Designing a minibinder for an aspartate carbamoyltransferase regulatory chain

The target is the regulatory chain of Cuniculiplasma aspartate carbamoyltransferase, or possibly one domain of it: MSEEKVLKINKISDGIVIDHINPGAALEVLSVLKINGRDKLTVSVLMNVPSKKDGTKDIVKVENRKLAKKELDLISIVSPNATINVIEKFEIKEKFSVRIPREVRSIIKCSNQNCVTNSKEPVESSFKIEIEKNSEKFRCHYCERTMDIKEVRESLMK

The starting design has 65 residues: MKKYKIKFYRKGNAVYMLFVTKDGVVLEEPNPGEPVNKDDLTEITEEEAYELVKDYSKSFKKFIQ

Backbone model:
Amino acid sequence: MSEEKVLKINKISDGIVIDHINPGAALEVLSVLKINGRDKLTVSVLMNVPSKKDGTKDIVKVENRKLAKKELDLISIVSPNATINVIEKFEIKEKFSVRIPREVRSIIKCSNQNCVTNSKEPVESSFKIEIEKNSEKFRCHYCERTMDIKEVRESLMK
Amino acid sequence: MKKYKIKFYRKGNAVYMLFVTKDGVVLEEPNPGEPVNKDDLTEITEEEAYELVKDYSKSFKKFIQ
């Protein structure tokens, strides 16, 4: 059982690289993307690596994966300003930073248990995001209850 | 159900967590375009990886379970 490991090492041919993730947030990013080990995707996670510009960062690399708008919104909440690199044929086809949008639908559960979006009715959640003096506030469209970004992130991890 | 086989390496205080599939692993340096230098990586156990990241990665244990 003491064989030398032979590890076939690849570069990403097609997939995504999520760069400049805040240190400690990489596994949260994987969680909101529902990447966990049952999907058989080739994934690498680099935690607390040096950044050429600032301190340290986390990085996620996933082969054979694309990101939908909803997933980009989830990433922006977990790690604002992360950089998305779309890789096709070993080349960066597209590179952009995520930003918290002005409105999100269905991805956040309202903290008000009496909200219509938390009932049996088929009403998806909807939040407007307001930036007030260095802080994001998520205001529910239906009941007007607000959540701060910490509450939202905690809810997404449940 | 089978879970991913995950291999852990460190480089200084950085932790590399690689999901192993039948096609191998994806390993590239943190900065795009830089060469991979495997001699700088030390294979570590899951427990060693946890000890390195526990103070700033609160999701590690939940993710690994």
């Amino acid at each position: 059982m003491s064989e030398e490991k032979v590890l076939k090492i690849n570069k990403i041919s097609d997939g995504i690289v999520i760069d400049h993730i805040n240190p400690g947030a990489a596994l949260e990013v994987l969680s909101v993307l529902k990447i966990n080990g049952r999907d058989k995707l080739t994934v690498s996670v680099l935690m607390n690596v040096p950044s050429k510009k600032d301190g340290t960062k986390d990085i996620v690399k996933v082969e054979n994966r694309k990101l939908a708008k909803k997933e980009l919104d989830l990433i922006s909440i977990v790690s604002p300003n992360a950089t998305i690199n779309v890789i096709e044929k070993f080349e960066i086809k597209e590179k952009f930073s995520v930003r918290i949008p002005r409105e999100v639908r269905s991805i956040i559960k309202c903290s008000n248990q009496n909200c219509v979006t938390n009932s049996k009715e088929p009403v998806e959640s909807s939040f407007k995001i307001e930036i007030e003096k260095n802080s994001e506030k998520f205001r529910c469209h239906y009941c007007e209850r607000t959540m701060d970004i910490k509450e939202v992130r905690e809810s997404l991890m449940k | 159900m089978k879970k991913y086989k995950i291999k852990f390496y460190r480089k200084g205080n950085a932790v590399y967590m690689l999901f192993v599939t039948k096609d191998g692993v994806v390993l590239e340096e943190p900065n795009p375009g830089e060469p991979v230098n495997k001699d700088d990586l030390t294979e570590i156990t899951e427990e060693e990886a946890y000890e390195l990241v526990k103070d700033y990665s609160k999701s590690f244990k939940k993710f690994i379970q």

All structures and binding effects here come from computer prediction, not laboratory measurement. The binder's second strand pairs with the target's V43, V45 and M47, while its third strand and the preceding loop follow the target's K8 to I12. Its last helix rests against the target's L27 and L30. Each step mutates the working design, the best so far.

1. What happens with M17I, V26T and S59L? The binder's M17 touches target L27 and M47, V26 meets I12 and T42, and S59 grazes the helix at L27 and E28. The set is predicted to be tolerated, without a gain, so the working design stays. The binder shifts: T26 hydrogen-bonds to target K61 and E63, and L59 settles against the helix, but I17 trades its side-chain partners for V45. Gains and losses may cancel.

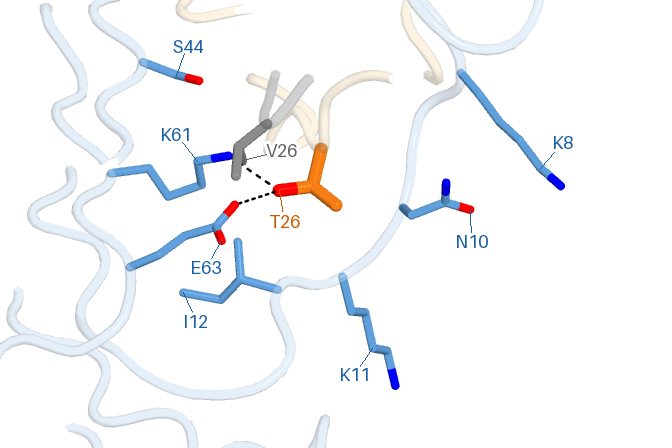
V26T near target N10, K61 and E63, with old side chains gray, new ones orange and target residues blue. These views use one predicted model apiece and draw its polar contacts as dashes; the text goes by what most predictions agree on, which may be fewer bonds.

2. How do A14E, F19M and Y56M fare? On the target, A14 touches V49, F19 rests on V43, and Y56 brushes P23, G24 and N48. They are predicted to impair binding severely. Although E14 reaches target P50 and M19 reaches N36, the binder moves and its T21 leaves target T42. A charge beside hydrophobic V49, or the missing ring at 19, could be responsible.

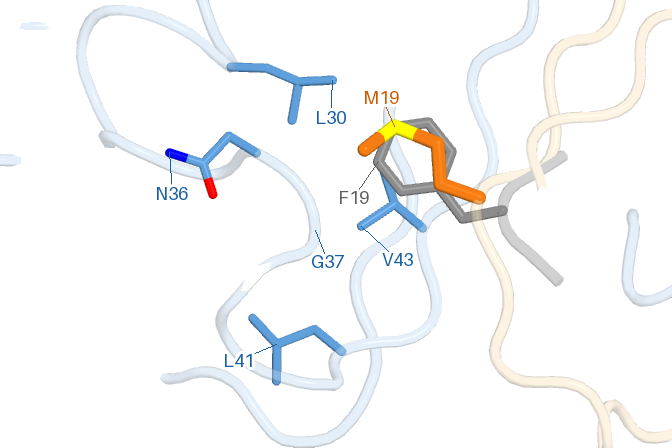
F19M beside target L30, N36 and V43.

3. What about M17N, P30F and E34Y? M17 lies against target L27 and M47, P30 nestles among target L46, V49 and I59, and E34 has no lasting partner. This combination is predicted to be very damaging. The binder cannot be placed reliably, leaving no contacts to interpret, though polar asparagine plausibly suits a hydrophobic patch poorly.

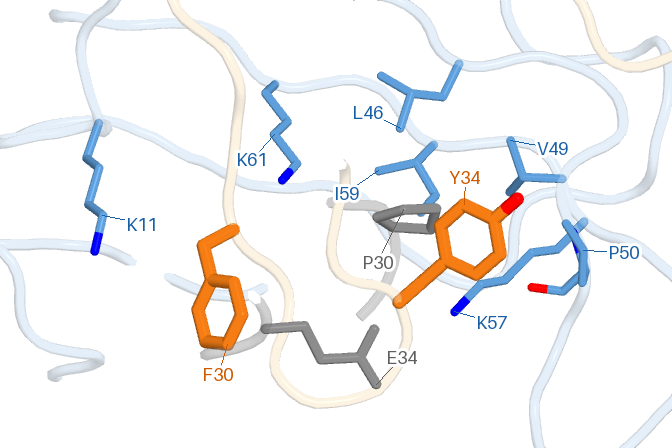
P30F and E34Y near target L46, V49 and I59, with the variant overlaid on the earlier pose.

4. Where do K3R, K38R and Y56E lead? K3 has no regular contact, K38 leans on target I9, and Y56 skims the target near N48. Binding is predicted to be greatly impaired. In a shifted arrangement, the binder's R38 moves to target L7, E56 finds no steady partner, and R3 approaches the target's R38, where repulsion may contribute.

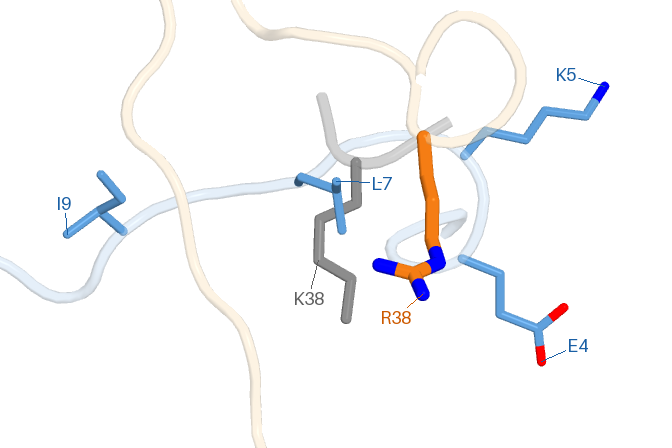
K38R near target L7 and I9.

5. What follows from L27T, E28Q and S57L? The binder's L27 touches target I9 and pairs with N10, E28 forms a salt bridge with target K61, and S57 grazes G24 and L27. The mutations are predicted to be highly damaging, and no dependable placement emerges. Removing a hydrophobic contact and a charge pair together may loosen the third strand.

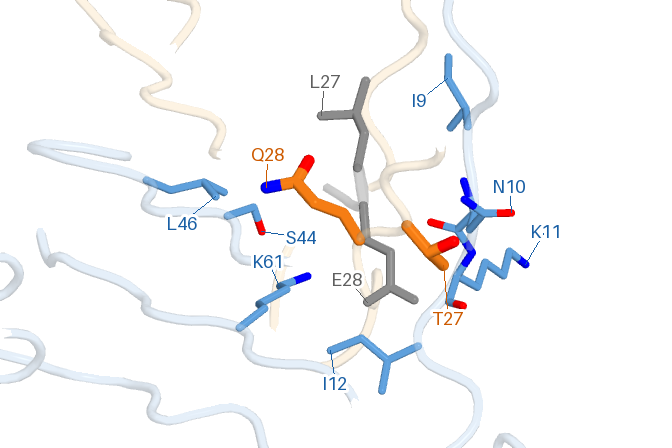
E28Q and L27T near target I9, N10 and K61, with the variant superimposed on the earlier pose.

6. And V25P, E28H and E29Q? V25 touches target L7 and I9 and bonds to K8 and N10, E28 pairs with K61, and the backbone of E29 also bonds to K61. These are predicted to improve binding, and all three enter the working design. H28 fits among target I12, T42, V43 and K61, hydrogen-bonding to S44 and E63. P25 keeps a backbone bond to K8, and Q29 pairs with N10. Histidine's ring, which can donate and accept hydrogen bonds, may suit this partly polar site, though its contribution is not isolated.

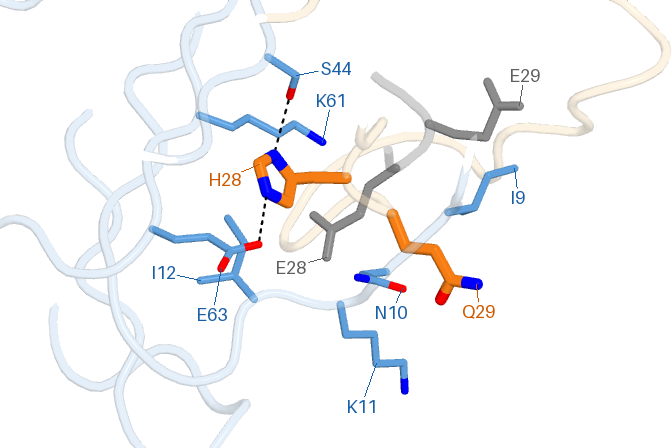
E28H and E29Q among target N10, S44, K61 and E63.

7. What do H28Y, Q29R and K38Y do? H28 bonds to target S44 and E63, Q29 lies along I9 to K11, and K38 touches I9. They are predicted to be damaging. Y38 gains a bond to target K61, and Y28 keeps the one to E63 but loses S44, perhaps because tyrosine's hydroxyl cannot stand in for both ring nitrogens.

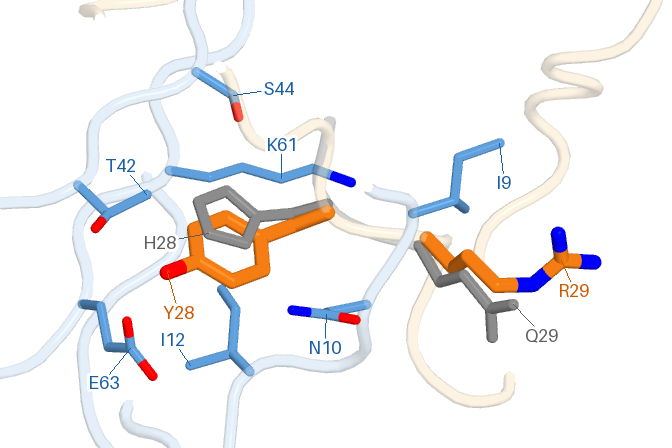
H28Y and Q29R near target N10, S44 and E63.

8. How does the design respond to F19L, P25K and P32L? F19 now spans target N36, G37 and V43, P25 sits by V6 to K8, and P32 touches V17 and N85. The step is predicted to impair binding sharply. K25 makes a salt bridge with target E63 but gives up the backbone bond to K8, L19 keeps only V43, and L32 moves to I92. The charge pair apparently cannot repay these losses.

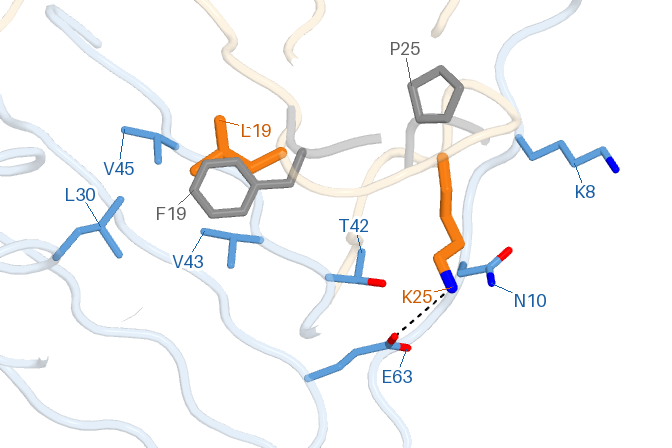
F19L and P25K with target K8, V43 and E63.

9. What comes of M17F, G24D and P32Q? M17 contacts target L27 and M47, G24 brushes K5, and P32 meets V17 and N85. Binding is predicted to be impaired. D24 gains target V6 and K8, while Q32 only skims I92. Both F17 and the binder's V15 lose touch with target M47, so the rigid ring may fit less well than flexible methionine.

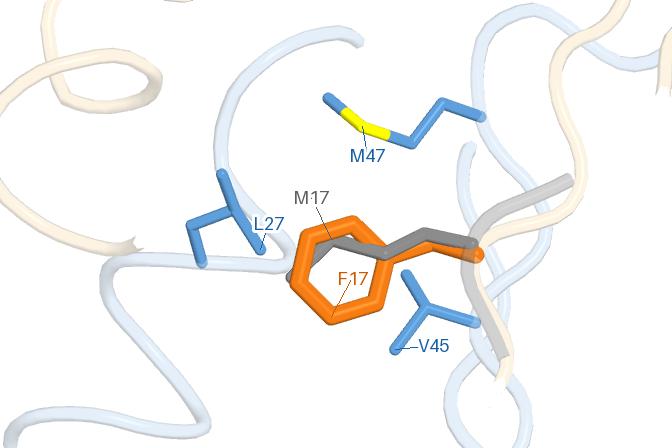
M17F beside target L27, V45 and M47.

10. What of F19Y, L27I and F60R? F19 covers target N36, G37 and V43, the binder's L27 pairs with K8 and N10, and F60 rests on the target's L27. The trio is predicted to be damaging. Y19 adds a bond to the backbone of target I35, and I27 keeps its pairing, but R60 lacks a stable partner and binder F63 leaves target L30. A charge may disrupt the hydrophobic contact between the helices.

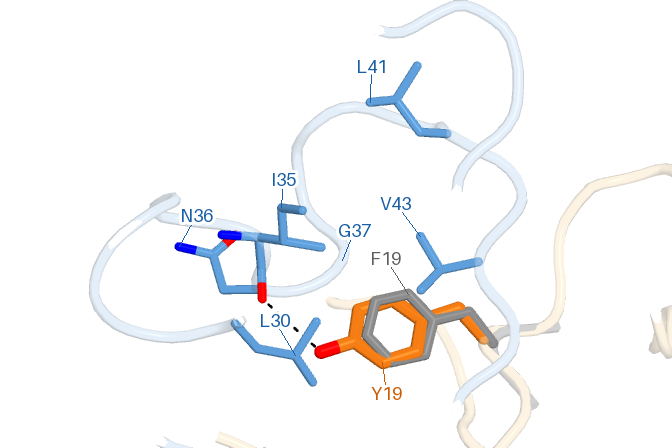
F19Y near target I35, N36 and V43.

11. How do V26T, N31L and P32D compare? V26 touches target N10 and T42, N31 hovers near K11, I87 and F90, and P32 meets V17 and N85. They are predicted to be advantageous and are carried forward. T26 keeps the same partners and D32 has no steady one, while L31 settles against target K11, I87, F90 and E91. Leucine covering this largely hydrophobic patch is a likely, unproven explanation.

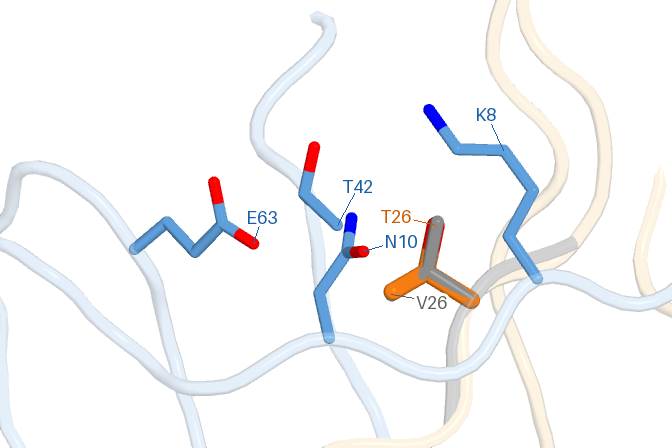
V26T beside target N10 and T42.

12. What results from H28P, Q29R and K38L? H28 bonds to target S44 and E63, Q29 pairs with N10, and K38 lies on L7 and I9. The change is predicted to be severely damaging. The binder repositions, P28 loses histidine's hydrogen bonds, R29 merely grazes target N10, and L38 has no firm contact. Backbone pairing with target K8 also goes, suggesting the third strand has come loose.

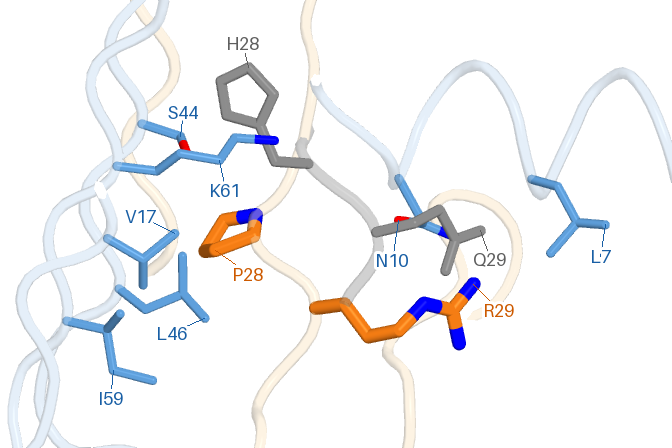
H28P and Q29R near target N10, S44 and K61.

13. What if H28P comes with V36P and K38P? H28 again starts between target S44 and E63, V36 brushes I9, and K38 touches L7 and I9. This version is predicted to impair binding. P36 and P38 preserve the old contacts, and P28 retains a backbone bond to target K61. Its side chain cannot bond to S44 or E63, which probably matters.

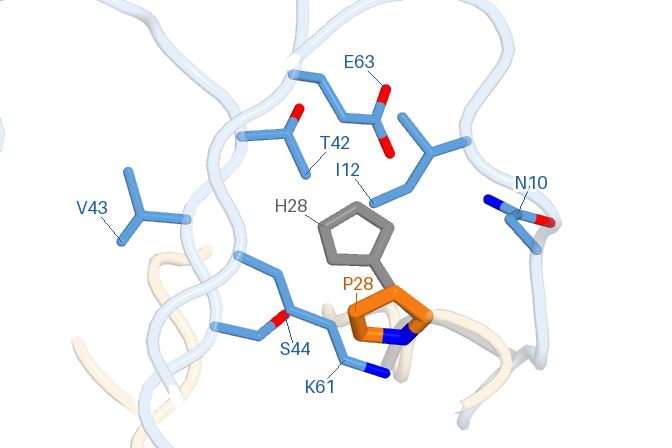
H28P among target S44, K61 and E63.

14. How do L18E, D23E and L27M turn out? L18 touches target S44, D23 touches K8, and the binder's L27 pairs with K8 and N10. They are predicted to be strongly damaging. The binder moves, E18 and M27 make only glancing contacts, and E23 makes none that lasts. Placing a charge within the paired second strand may be costly.

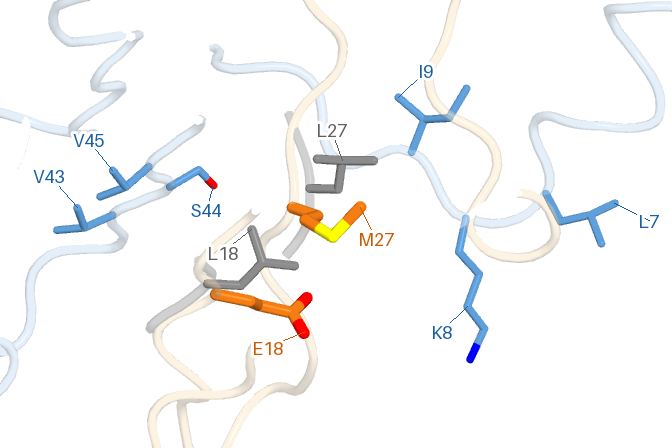
L27M and L18E near target K8, V43 and S44.

15. What is the effect of V15R, L31Q and V36I? V15 pairs with and leans on target M47, L31 covers the I87 and F90 patch, and V36 skims I9. Binding is predicted to be heavily impaired. In an altered placement, I36 meets target L46, but R15 leaves M47 and Q31 loses the patch. Both sites probably prefer nonpolar side chains.

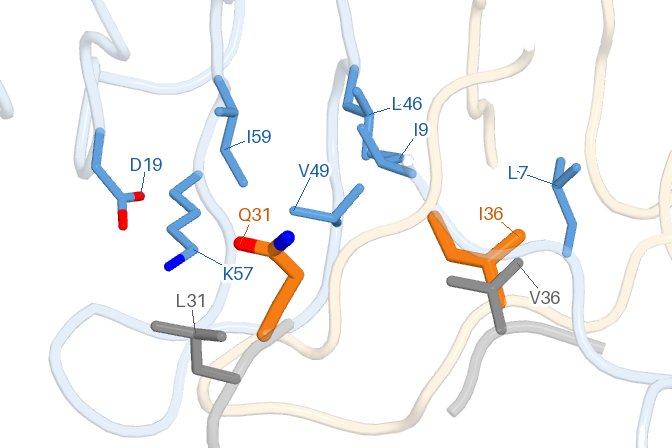
L31Q and V36I near target I9 and L46, with the old binder overlaid on the new pose.

16. What happens with Y4K, K38P and Y56T? Y4 touches target G37 and bonds to the L41 backbone, K38 lies on L7 and I9, and Y56 grazes P23, G24 and N48. The set is predicted to be advantageous and joins the working design. T56 and the backbone of binder L52 bond to target N48, replacing a bond from binder N13, while P38 keeps I9. K4 lies against the target's R38 despite their like charges. The short hydroxyl side chain at 56 may help, but the contacts do not settle the cause.

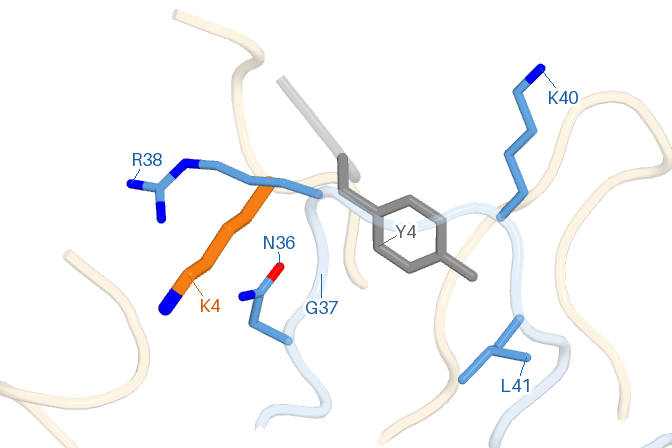
Y4K beside target G37 and R38.

The best design carries Y4K, V25P, V26T, E28H, E29Q, N31L, P32D, K38P and Y56T. It has a confidently modelled interface and is predicted to bind far better than the start: MKKKKIKFYRKGNAVYMLFVTKDGPTLHQPLDGEPVNPDDLTEITEEEAYELVKDTSKSFKKFIQ

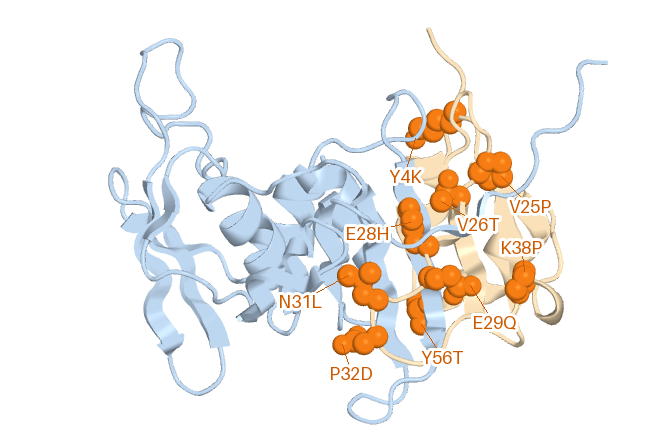
The final complex, with the target pale blue, the binder pale orange and the changed side chains as orange spheres.

What does this target want? Since mutations came in groups, single-position preferences are inferences. The predictions favor backbone pairing along two target stretches: V43 to M47 with binder positions 15 to 19, and K8 to N10 with P25, L27 and Q29. They favor hydrophobic binder side chains at V15 and M17 facing target M47, F19 over V43, L31 against I87 and F90, and F60 and F63 against the target's helix. Polar sites appear to suit histidine at 28, linking target S44 and E63, and threonine at 56, bonding to N48. The predictions disfavor charged or polar replacements at the hydrophobic positions, tyrosine or proline in place of H28, and new contacts gained at the expense of strand pairing.